# Reading the interface of a minibinder for Xaa-Pro aminopeptidase

The target, Xaa-Pro aminopeptidase from Pseudomonadota (possibly one domain of it): MYRAKFNTLVLKGHIRLATCRFPEGTTGSQLDVLARYALWQAGLDFDHGTGHGVGSYLSVHEGPQRISKSLNNVALKPGMIISIEPGYYKEGAYGIRIENLVLVTDLEMIEMGEHPMMGFEILTLAPIDLNLVVPSLLSEDEFAWLNSYHKRVFDEIGPALDEEARCWLADVTRSKAKALDSKISVPLH

The starting 63-residue minibinder: QSEEEIVEEYIQKLAEKSLSTFLSEFAKEGIESKAIKNAEKVKEVLVKEFRERYVKIKNYLLQ

Backbone model:
């Protein structure tokens, strides 16, 4: 019961950070709260950074970019690769971590916007465990994101899989409806 | 080592990290043997995803 609720709160943080738009000069420290917000509203947190740069071939370092509570003066720049991996850990019981690698996008004007904005593009394409999602805790936009993400996972990876693995992937990426399911009066009207 | 080789090796590293995340979802479902059989094909897809962003990755990495 609580595991699925808390996983859903981590997922809300993952989505909020992954879909945010931000102006030039923004640091990962300024974005970190987006990943923790839903957990903080429930009195929960996790004791690691939200995300880290991935080290280049020529370097053993992870890269200067981070998304964490600790102050970081490195602005996020187009082309940077960084992880988004918020979590929650119940001592002696279980751990939750929802991880993707993302690419920082080019600055673009948003229609009717006044400032160019960057964002993130997700490239990892790992399925999110739907057994640990509580639908009533997701907003309409968050649900749309989850279904769109899973459609992309299946469309991109499914064709490369053998039949058995593709069937598994189709099942675990199956579209979910919000709490307004087939028992709602709309189909009866 | 050429710039192209540097970027390609970085892309391979990114794809390997992403593959590890993907394969951990197979392991949770108890179908690890299927994951192993399909791992190279999944990695090829992930490499393609990063290669579609090749110029942007190159410009940042070699800046």
């Amino acid at each position: 019961m609580y595991r699925a609720k808390f996983n859903t709160l981590v997922l809300k943080g993952h989505i909020r950070l992954a879909t945010c738009r931000f102006p030039e000069g923004t640091t990962g420290s300024q974005l970190d709260v987006l990943a923790r917000y839903a957990l903080w509203q429930a009195g929960l947190d996790f004791d690691h950074g939200t995300g880290h740069g991935v080290g280049s071939y020529l370097s053993v370092h992870e890269g200067p970019q981070r998304i964490s509570k600790s102050l970081n003066n490195v602005a996020l720049k187009p082309g940077m690769i960084i992880s988004i991996e918020p979590g929650y850990y119940k001592e002696g019981a279980y751990g939750i971590r929802i991880e993707n690698l993302v690419l920082v996008t080019d600055l673009e004007m948003i229609e009717m916007g006044e400032h160019p904005m960057m964002g993130f593009e997700i490239l990892t394409l790992a399925p999110i465990d739907l057994n640990l999602v509580v639908p009533s805790l997701l907003s309409e936009d968050e649900f749309a994101w989850l279904n769109s993400y899973h459609k992309r996972v299946f469309d991109e990876i499914g064709p490369a899989l053998d039949e058995e693995a593709r069937c598994w992937l189709a099942d675990v990426t199956r579209s979910k409806a919000k709490a307004l399911d087939s028992k709602i009066s709309v189909p009866l009207h | 080592q050429s710039e192209e080789e540097i970027v390609e090796e970085y892309i391979q590293k990114l794809a390997e990290k992403s593959l590890s995340t993907f394969l951990s979802e197979f392991a949770k479902e108890g179908i690890e043997s299927k994951a192993i059989k399909n791992a190279e094909k999944v990695k090829e897809v992930l490499v393609k995803e990063f290669r579609e962003r090749y110029v942007k990755i190159k410009n940042y990495l070699l800046q």

The binder lays two helices across the target. Its site includes nonpolar side chains (Val54, Leu101, Leu123, Leu125, Pro127, Ile157, Trp168) and charged ones (Glu99, Asp106, Asp129, Arg152, Glu156, Glu164).

Every structure and effect here is computed by a predictive model that rates the interface, rather than measured. Each step swaps binder residues in the parent sequence, the best design so far. Residues numbered above 63 always belong to the target.

## Step 1: p.Glu49Lys, p.Lys56Tyr

What follows a charge reversal and a new ring on helix 2?

Result: Predicted binding is weaker. Binder Lys49 trades a salt bridge with target Arg152 for one with Glu156, still sitting near a like charge. Binder Tyr56 hydrogen-bonds to Asp106, where lysine made a salt bridge.

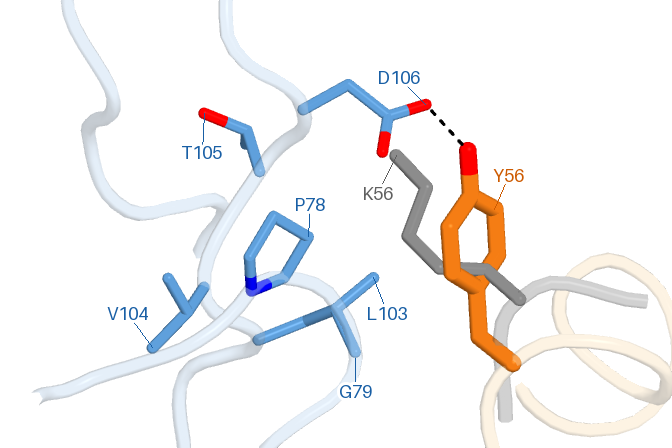
The p.Lys56Tyr swap near target Leu103 and Asp106, with the old side chain gray, the new orange and target residues blue. Dashes in these pictures mark polar contacts in a single prediction; only those that persist from model to model count as bonds in the text.

## Step 2: p.Lys17Trp, p.Thr21Tyr

How does helix 1 take two large aromatics?

Result: The variant underperforms in silico. Binder Trp17 keeps target Leu101 but loses Val54 and the Glu99 salt bridge, while binder Tyr21 leaves Thr124 for Glu99 and Ala126. Bulk may not compensate for lost charge pairing.

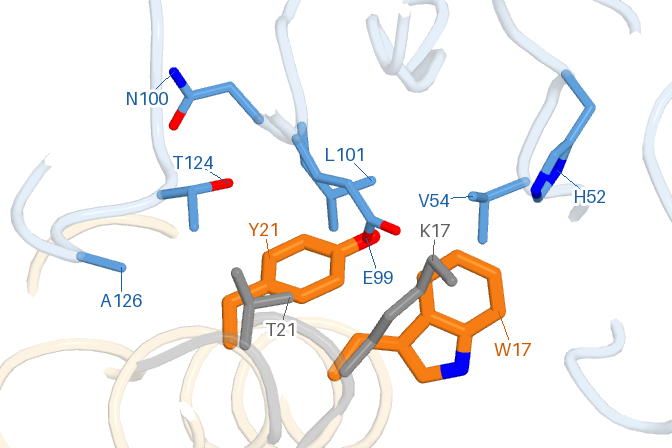
The p.Lys17Trp and p.Thr21Tyr swaps beside target Glu99, Leu101 and Thr124.

## Step 3: p.Ser18Gly, p.Phe22Asn, p.Glu49Arg

What if two helix 1 side chains shrink and helix 2 gains arginine?

Result: Predicted binding is far weaker, and the binder sits differently. Its Gly18 loses the Thr124 hydrogen bond, and its Arg49 pairs with Glu156 but lies near Arg152. Polar Asn22 gives up the binder's broad contact with Pro127, Ile157 and Trp168.

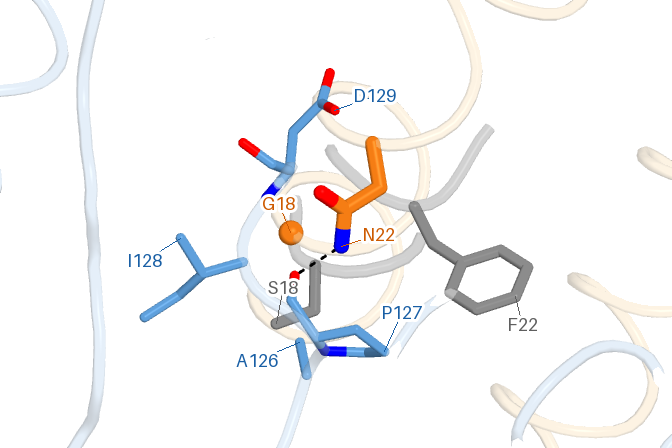
The p.Phe22Asn and p.Ser18Gly swaps with target Pro127 and Asp129, the old binder overlaid on the new pose.

## Step 4: p.Gln1Met, p.Thr21Ile, p.Phe22Asn

How does that asparagine fare with different companions?

Result: This is a far poorer predicted binder, again reoriented. Its terminal Met1 leaves target Tyr57, its Ile21 only grazes Arg97, and its Asn22 hardly reaches Pro127. Losing phenylalanine, shared with step 3, is the likely cause.

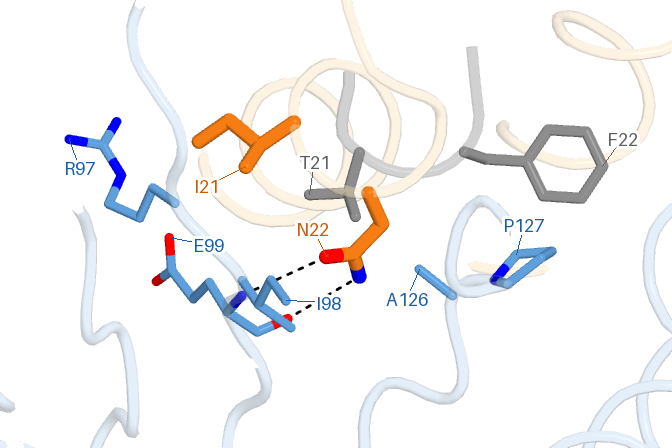
The p.Phe22Asn and p.Thr21Ile swaps with target Arg97 and Pro127, the old binder overlaid on the new pose.

## Step 5: p.Ser18His, p.Glu49Thr, p.Tyr60Phe

What happens when helix 1 gains histidine and helix 2 sheds a charge and tyrosine's hydroxyl?

Result: The design underperforms heavily in silico. Binder His18 still hydrogen-bonds to Thr124, and binder Phe60 still meets Gly79 and Met80. Its Thr49 exchanges Leu125 and the Arg152 bridge for Leu123. These modest changes do not explain so large a drop.

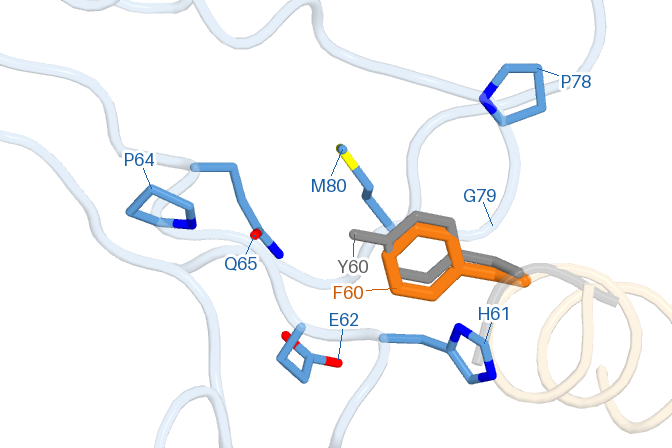
The p.Tyr60Phe swap beside target Gly79 and Met80.

## Step 6: p.Glu25Val, p.Lys34His

Does replacing a charged residue on each helix matter?

Result: Predicted binding is essentially unchanged, and the parent sequence stays. Binder Val25 adds contact with Trp168, while binder His34 touches Glu164 without the former salt bridge. Gain and loss may cancel.

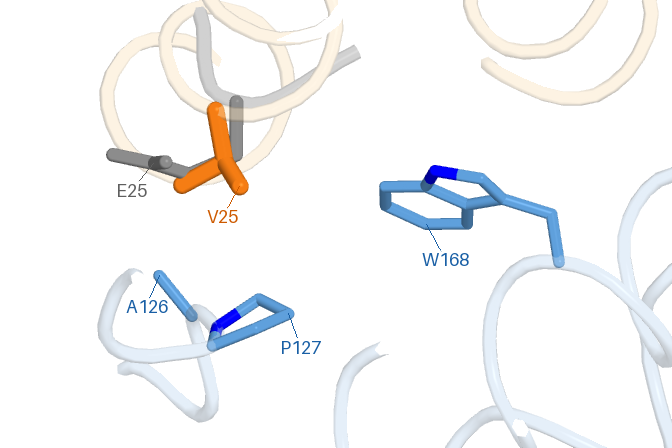
The p.Glu25Val swap near target Pro127 and Trp168.

## Step 7: p.Tyr10His, p.Phe26Met

What comes of exchanging two aromatics on helix 1?

Result: Predicted binding is weaker. Binder Tyr10 covered the target loop from Val54 to Ser56, whereas the smaller histidine reaches only Gly55. Binder Met26 keeps Trp168 but loses Ala165.

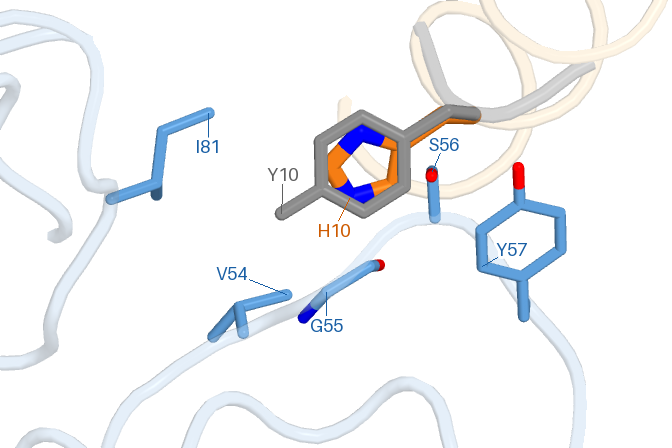
The p.Tyr10His swap beside target Val54, Gly55 and Ser56.

## Step 8: p.Phe26Met, p.Glu49Asp

And if that methionine accompanies a shorter acid on helix 2?

Result: The pair makes a poorer predicted binder. Its Asp49 retains the Arg152 bridge and the like charge near Glu156, but no longer reaches Leu125. Its Met26 again misses Ala165, so reduced packing may be responsible.

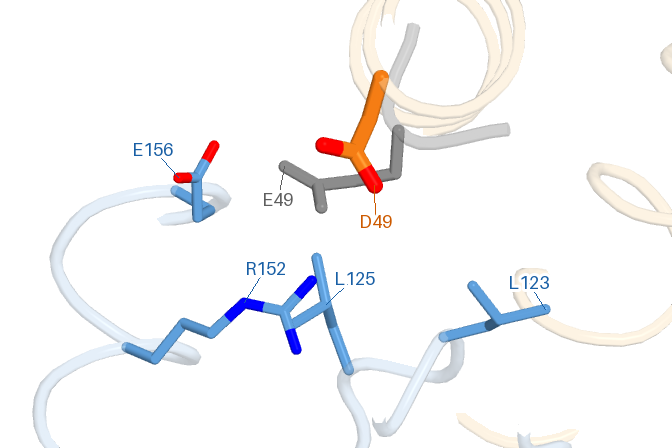
The p.Glu49Asp swap near target Leu125, Arg152 and Glu156.

## Step 9: p.Glu9His, p.Ile57Tyr

What do rings do at a peripheral position on each helix?

Result: The variant underperforms in silico. Binder His9 makes no lasting contact. Binder Tyr57 settles against Gly79 and Leu103, which isoleucine only brushed, but binder Arg53 loses Leu103, suggesting that one contact displaces another.

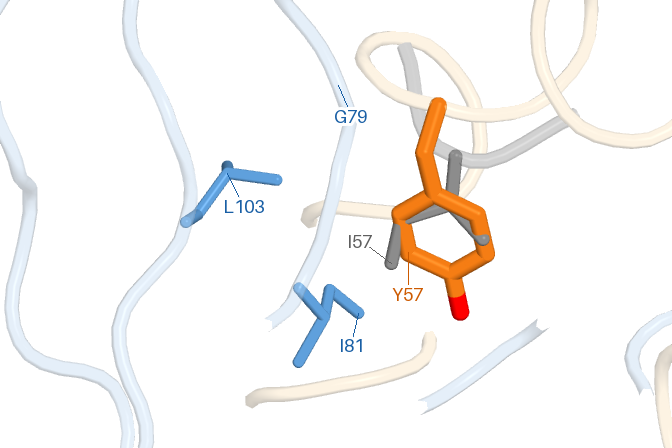
The p.Ile57Tyr swap beside target Gly79 and Leu103.

## Step 10: p.Glu9Arg, p.Phe22Trp, p.Leu61Glu

How does a larger ring on helix 1 combine with charge changes near the ends?

Result: Predicted binding is weaker, and the binder shifts. Its Trp22 reaches Asp129 and Val172 but leaves Ile157, perhaps being too large for phenylalanine's niche. Binder Arg9 and Glu61 find no stable partner, whereas Leu61 touched target Ser56.

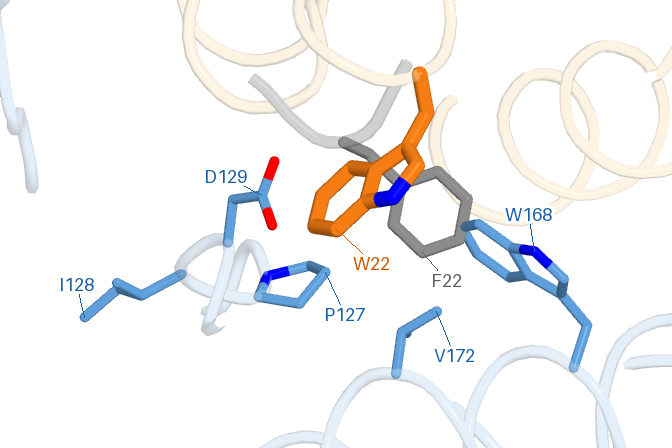
The p.Phe22Trp swap with target Pro127 and Trp168, the old binder overlaid on the new pose.

## Step 11: p.Thr21Ile, p.Glu29Gln, p.Glu49Ile

What if each helix gains isoleucine and a helix 1 acid becomes an amide?

Result: The design outperforms in silico and becomes the parent sequence. Binder Ile21 adds Glu99 and Leu101 to its Thr124 contact. Binder Gln29 rests against Asp129 without a like charge. Its Ile49 meets Leu123, giving up the Arg152 bridge but removing an acid beside Glu156. Less repulsion plausibly helps, though no swap is isolated.

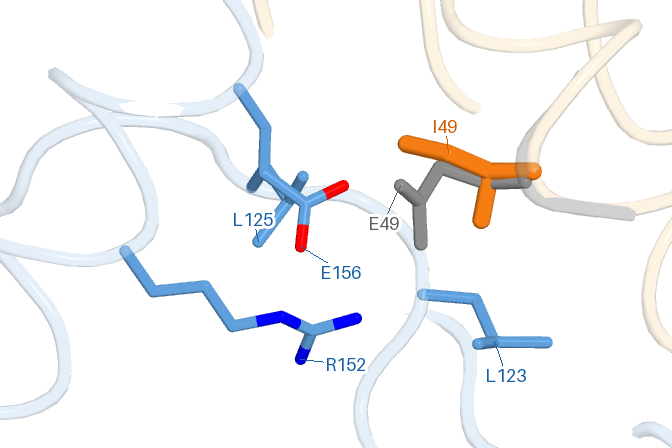
The p.Glu49Ile swap near target Leu123, Arg152 and Glu156.

## Step 12: p.Ser18Leu, p.Val42Tyr, p.Lys56Asn

How do added bulk on both helices and one less lysine play out?

Result: Predicted binding is much weaker. Binder Leu18 gains Leu101 and Leu123 but loses the Thr124 hydrogen bond, and binder Tyr42 simply keeps Ile157. Binder Asn56 reduces the Asp106 salt bridge to a hydrogen bond, and binder Lys17 loses its Glu99 bridge. Polar losses may outweigh the extra packing.

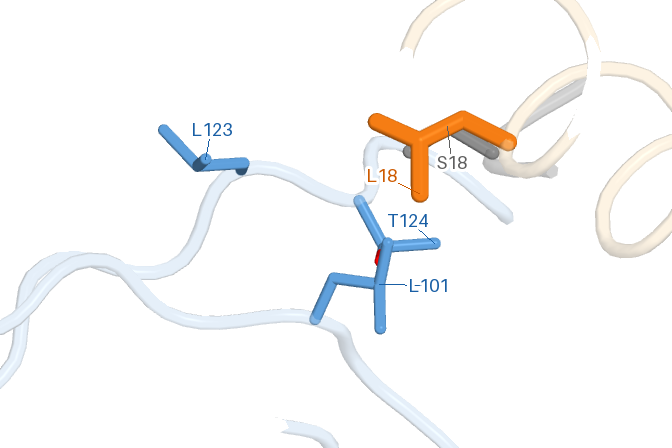
The p.Ser18Leu swap beside target Leu101, Leu123 and Thr124.

## Step 13: p.Phe22Asp, p.Ile49Leu

What follows an acid on helix 1 and an isomer exchange on helix 2?

Result: The variant is a far poorer predicted binder and docks differently. Its Leu49 moves from Leu123 to Glu156 and Ile157. Its Asp22 scarcely contacts Ala126 and Pro127, where phenylalanine rested. An acid probably suits neither this nonpolar patch nor nearby Asp129.

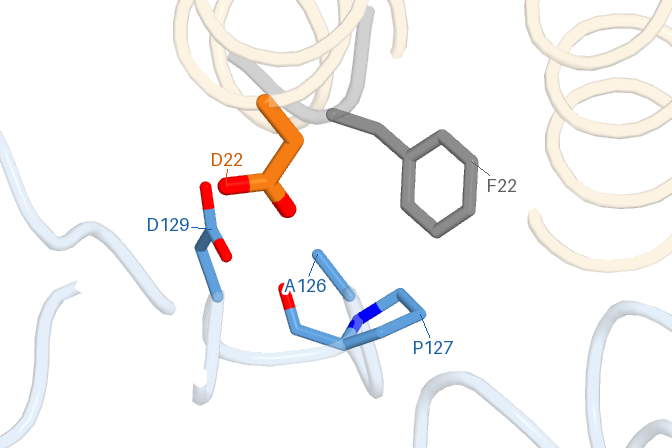
The p.Phe22Asp swap with target Pro127 and Asp129, the old binder overlaid on the new pose.

## Step 14: p.Phe26Met, p.Ile31His

What do methionine and histidine do on either side of the turn between the helices?

Result: Predicted binding is stronger, and both swaps join the parent sequence. The old residues each touched only Trp168. Binder Met26 now adds Pro127, while binder His31 adds Val172 and a hydrogen bond to Trp168. Since methionine also appeared in steps 7 and 8, histidine or the changed background may make the difference.

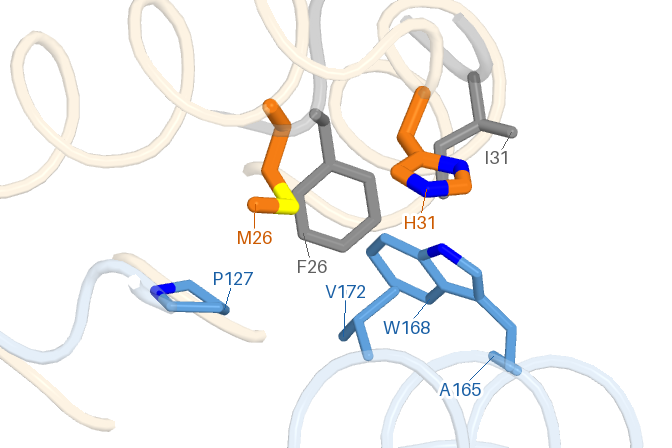
The p.Ile31His and p.Phe26Met swaps near target Pro127, Trp168 and Val172.

## Step 15: p.Met26Phe, p.Ile57Leu

What if phenylalanine returns, alongside leucine late in helix 2?

Result: This combination underperforms in silico. Binder Phe26 keeps Pro127 and Trp168, and binder Leu57 gains Ile81, but binder His31 loses Val172. Flexible methionine may accommodate histidine better, although the contacts leave the cause uncertain.

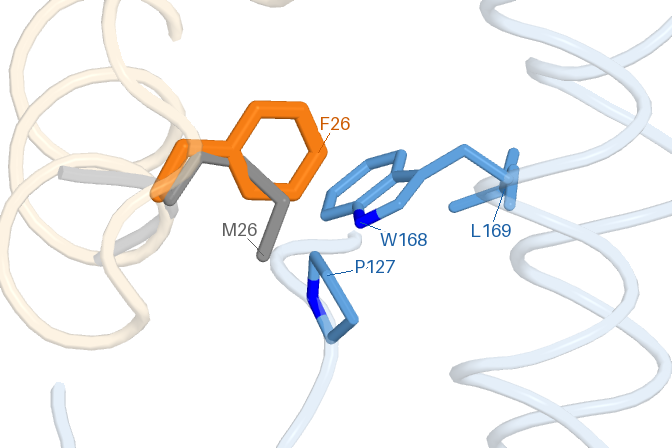
The p.Met26Phe swap beside target Pro127 and Trp168.

## Step 16: p.Ser18Pro, p.Ile49Thr

How do proline in helix 1 and threonine in helix 2 fare?

Result: Predicted binding is far weaker, with a shifted pose. Binder Pro18 presses closer to Leu101 and Thr124, but lacks a backbone hydrogen-bond donor and may distort the helix. Binder Thr49 keeps Leu123 but loses the parent's contacts with Leu125 and Glu156.

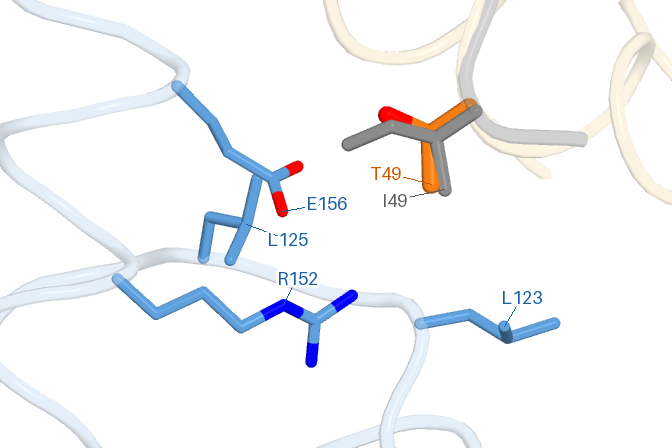
The p.Ile49Thr swap near target Leu123, Leu125 and Glu156.

## The final design

The best design comes from step 14 and carries p.Thr21Ile, p.Phe26Met, p.Glu29Gln, p.Ile31His and p.Glu49Ile. It is a far better predicted binder than the start, with a confidently modelled interface.

Its sequence: QSEEEIVEEYIQKLAEKSLSIFLSEMAKQGHESKAIKNAEKVKEVLVKIFRERYVKIKNYLLQ

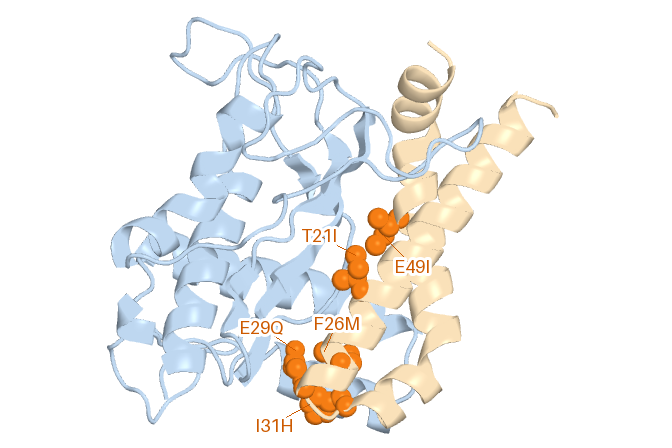
The final complex, with the target pale blue, the binder pale orange and side chains that differ from the start as orange spheres.

## What this target wants

Swaps always came in groups, so individual preferences are inferred. On binder helix 1, the predictions favor Phe22 against target Pro127 and Ile157, since every design replacing it changed pose. They also favor tyrosine at 10 over target Val54, lysine at 17 paired with Glu99, and isoleucine at 21 against Leu101.

Around the binder's turn, they favor neutral Gln29 beside Asp129, with Met26 and His31 together on Trp168. On helix 2, they favor nonpolar Ile49 against Leu123 and Leu125, beside the mixed charges of Arg152 and Glu156.

The predictions argue against small polar residues or tryptophan at binder position 22, either charge at 49, and replacing Ser18, which always accompanied a large drop.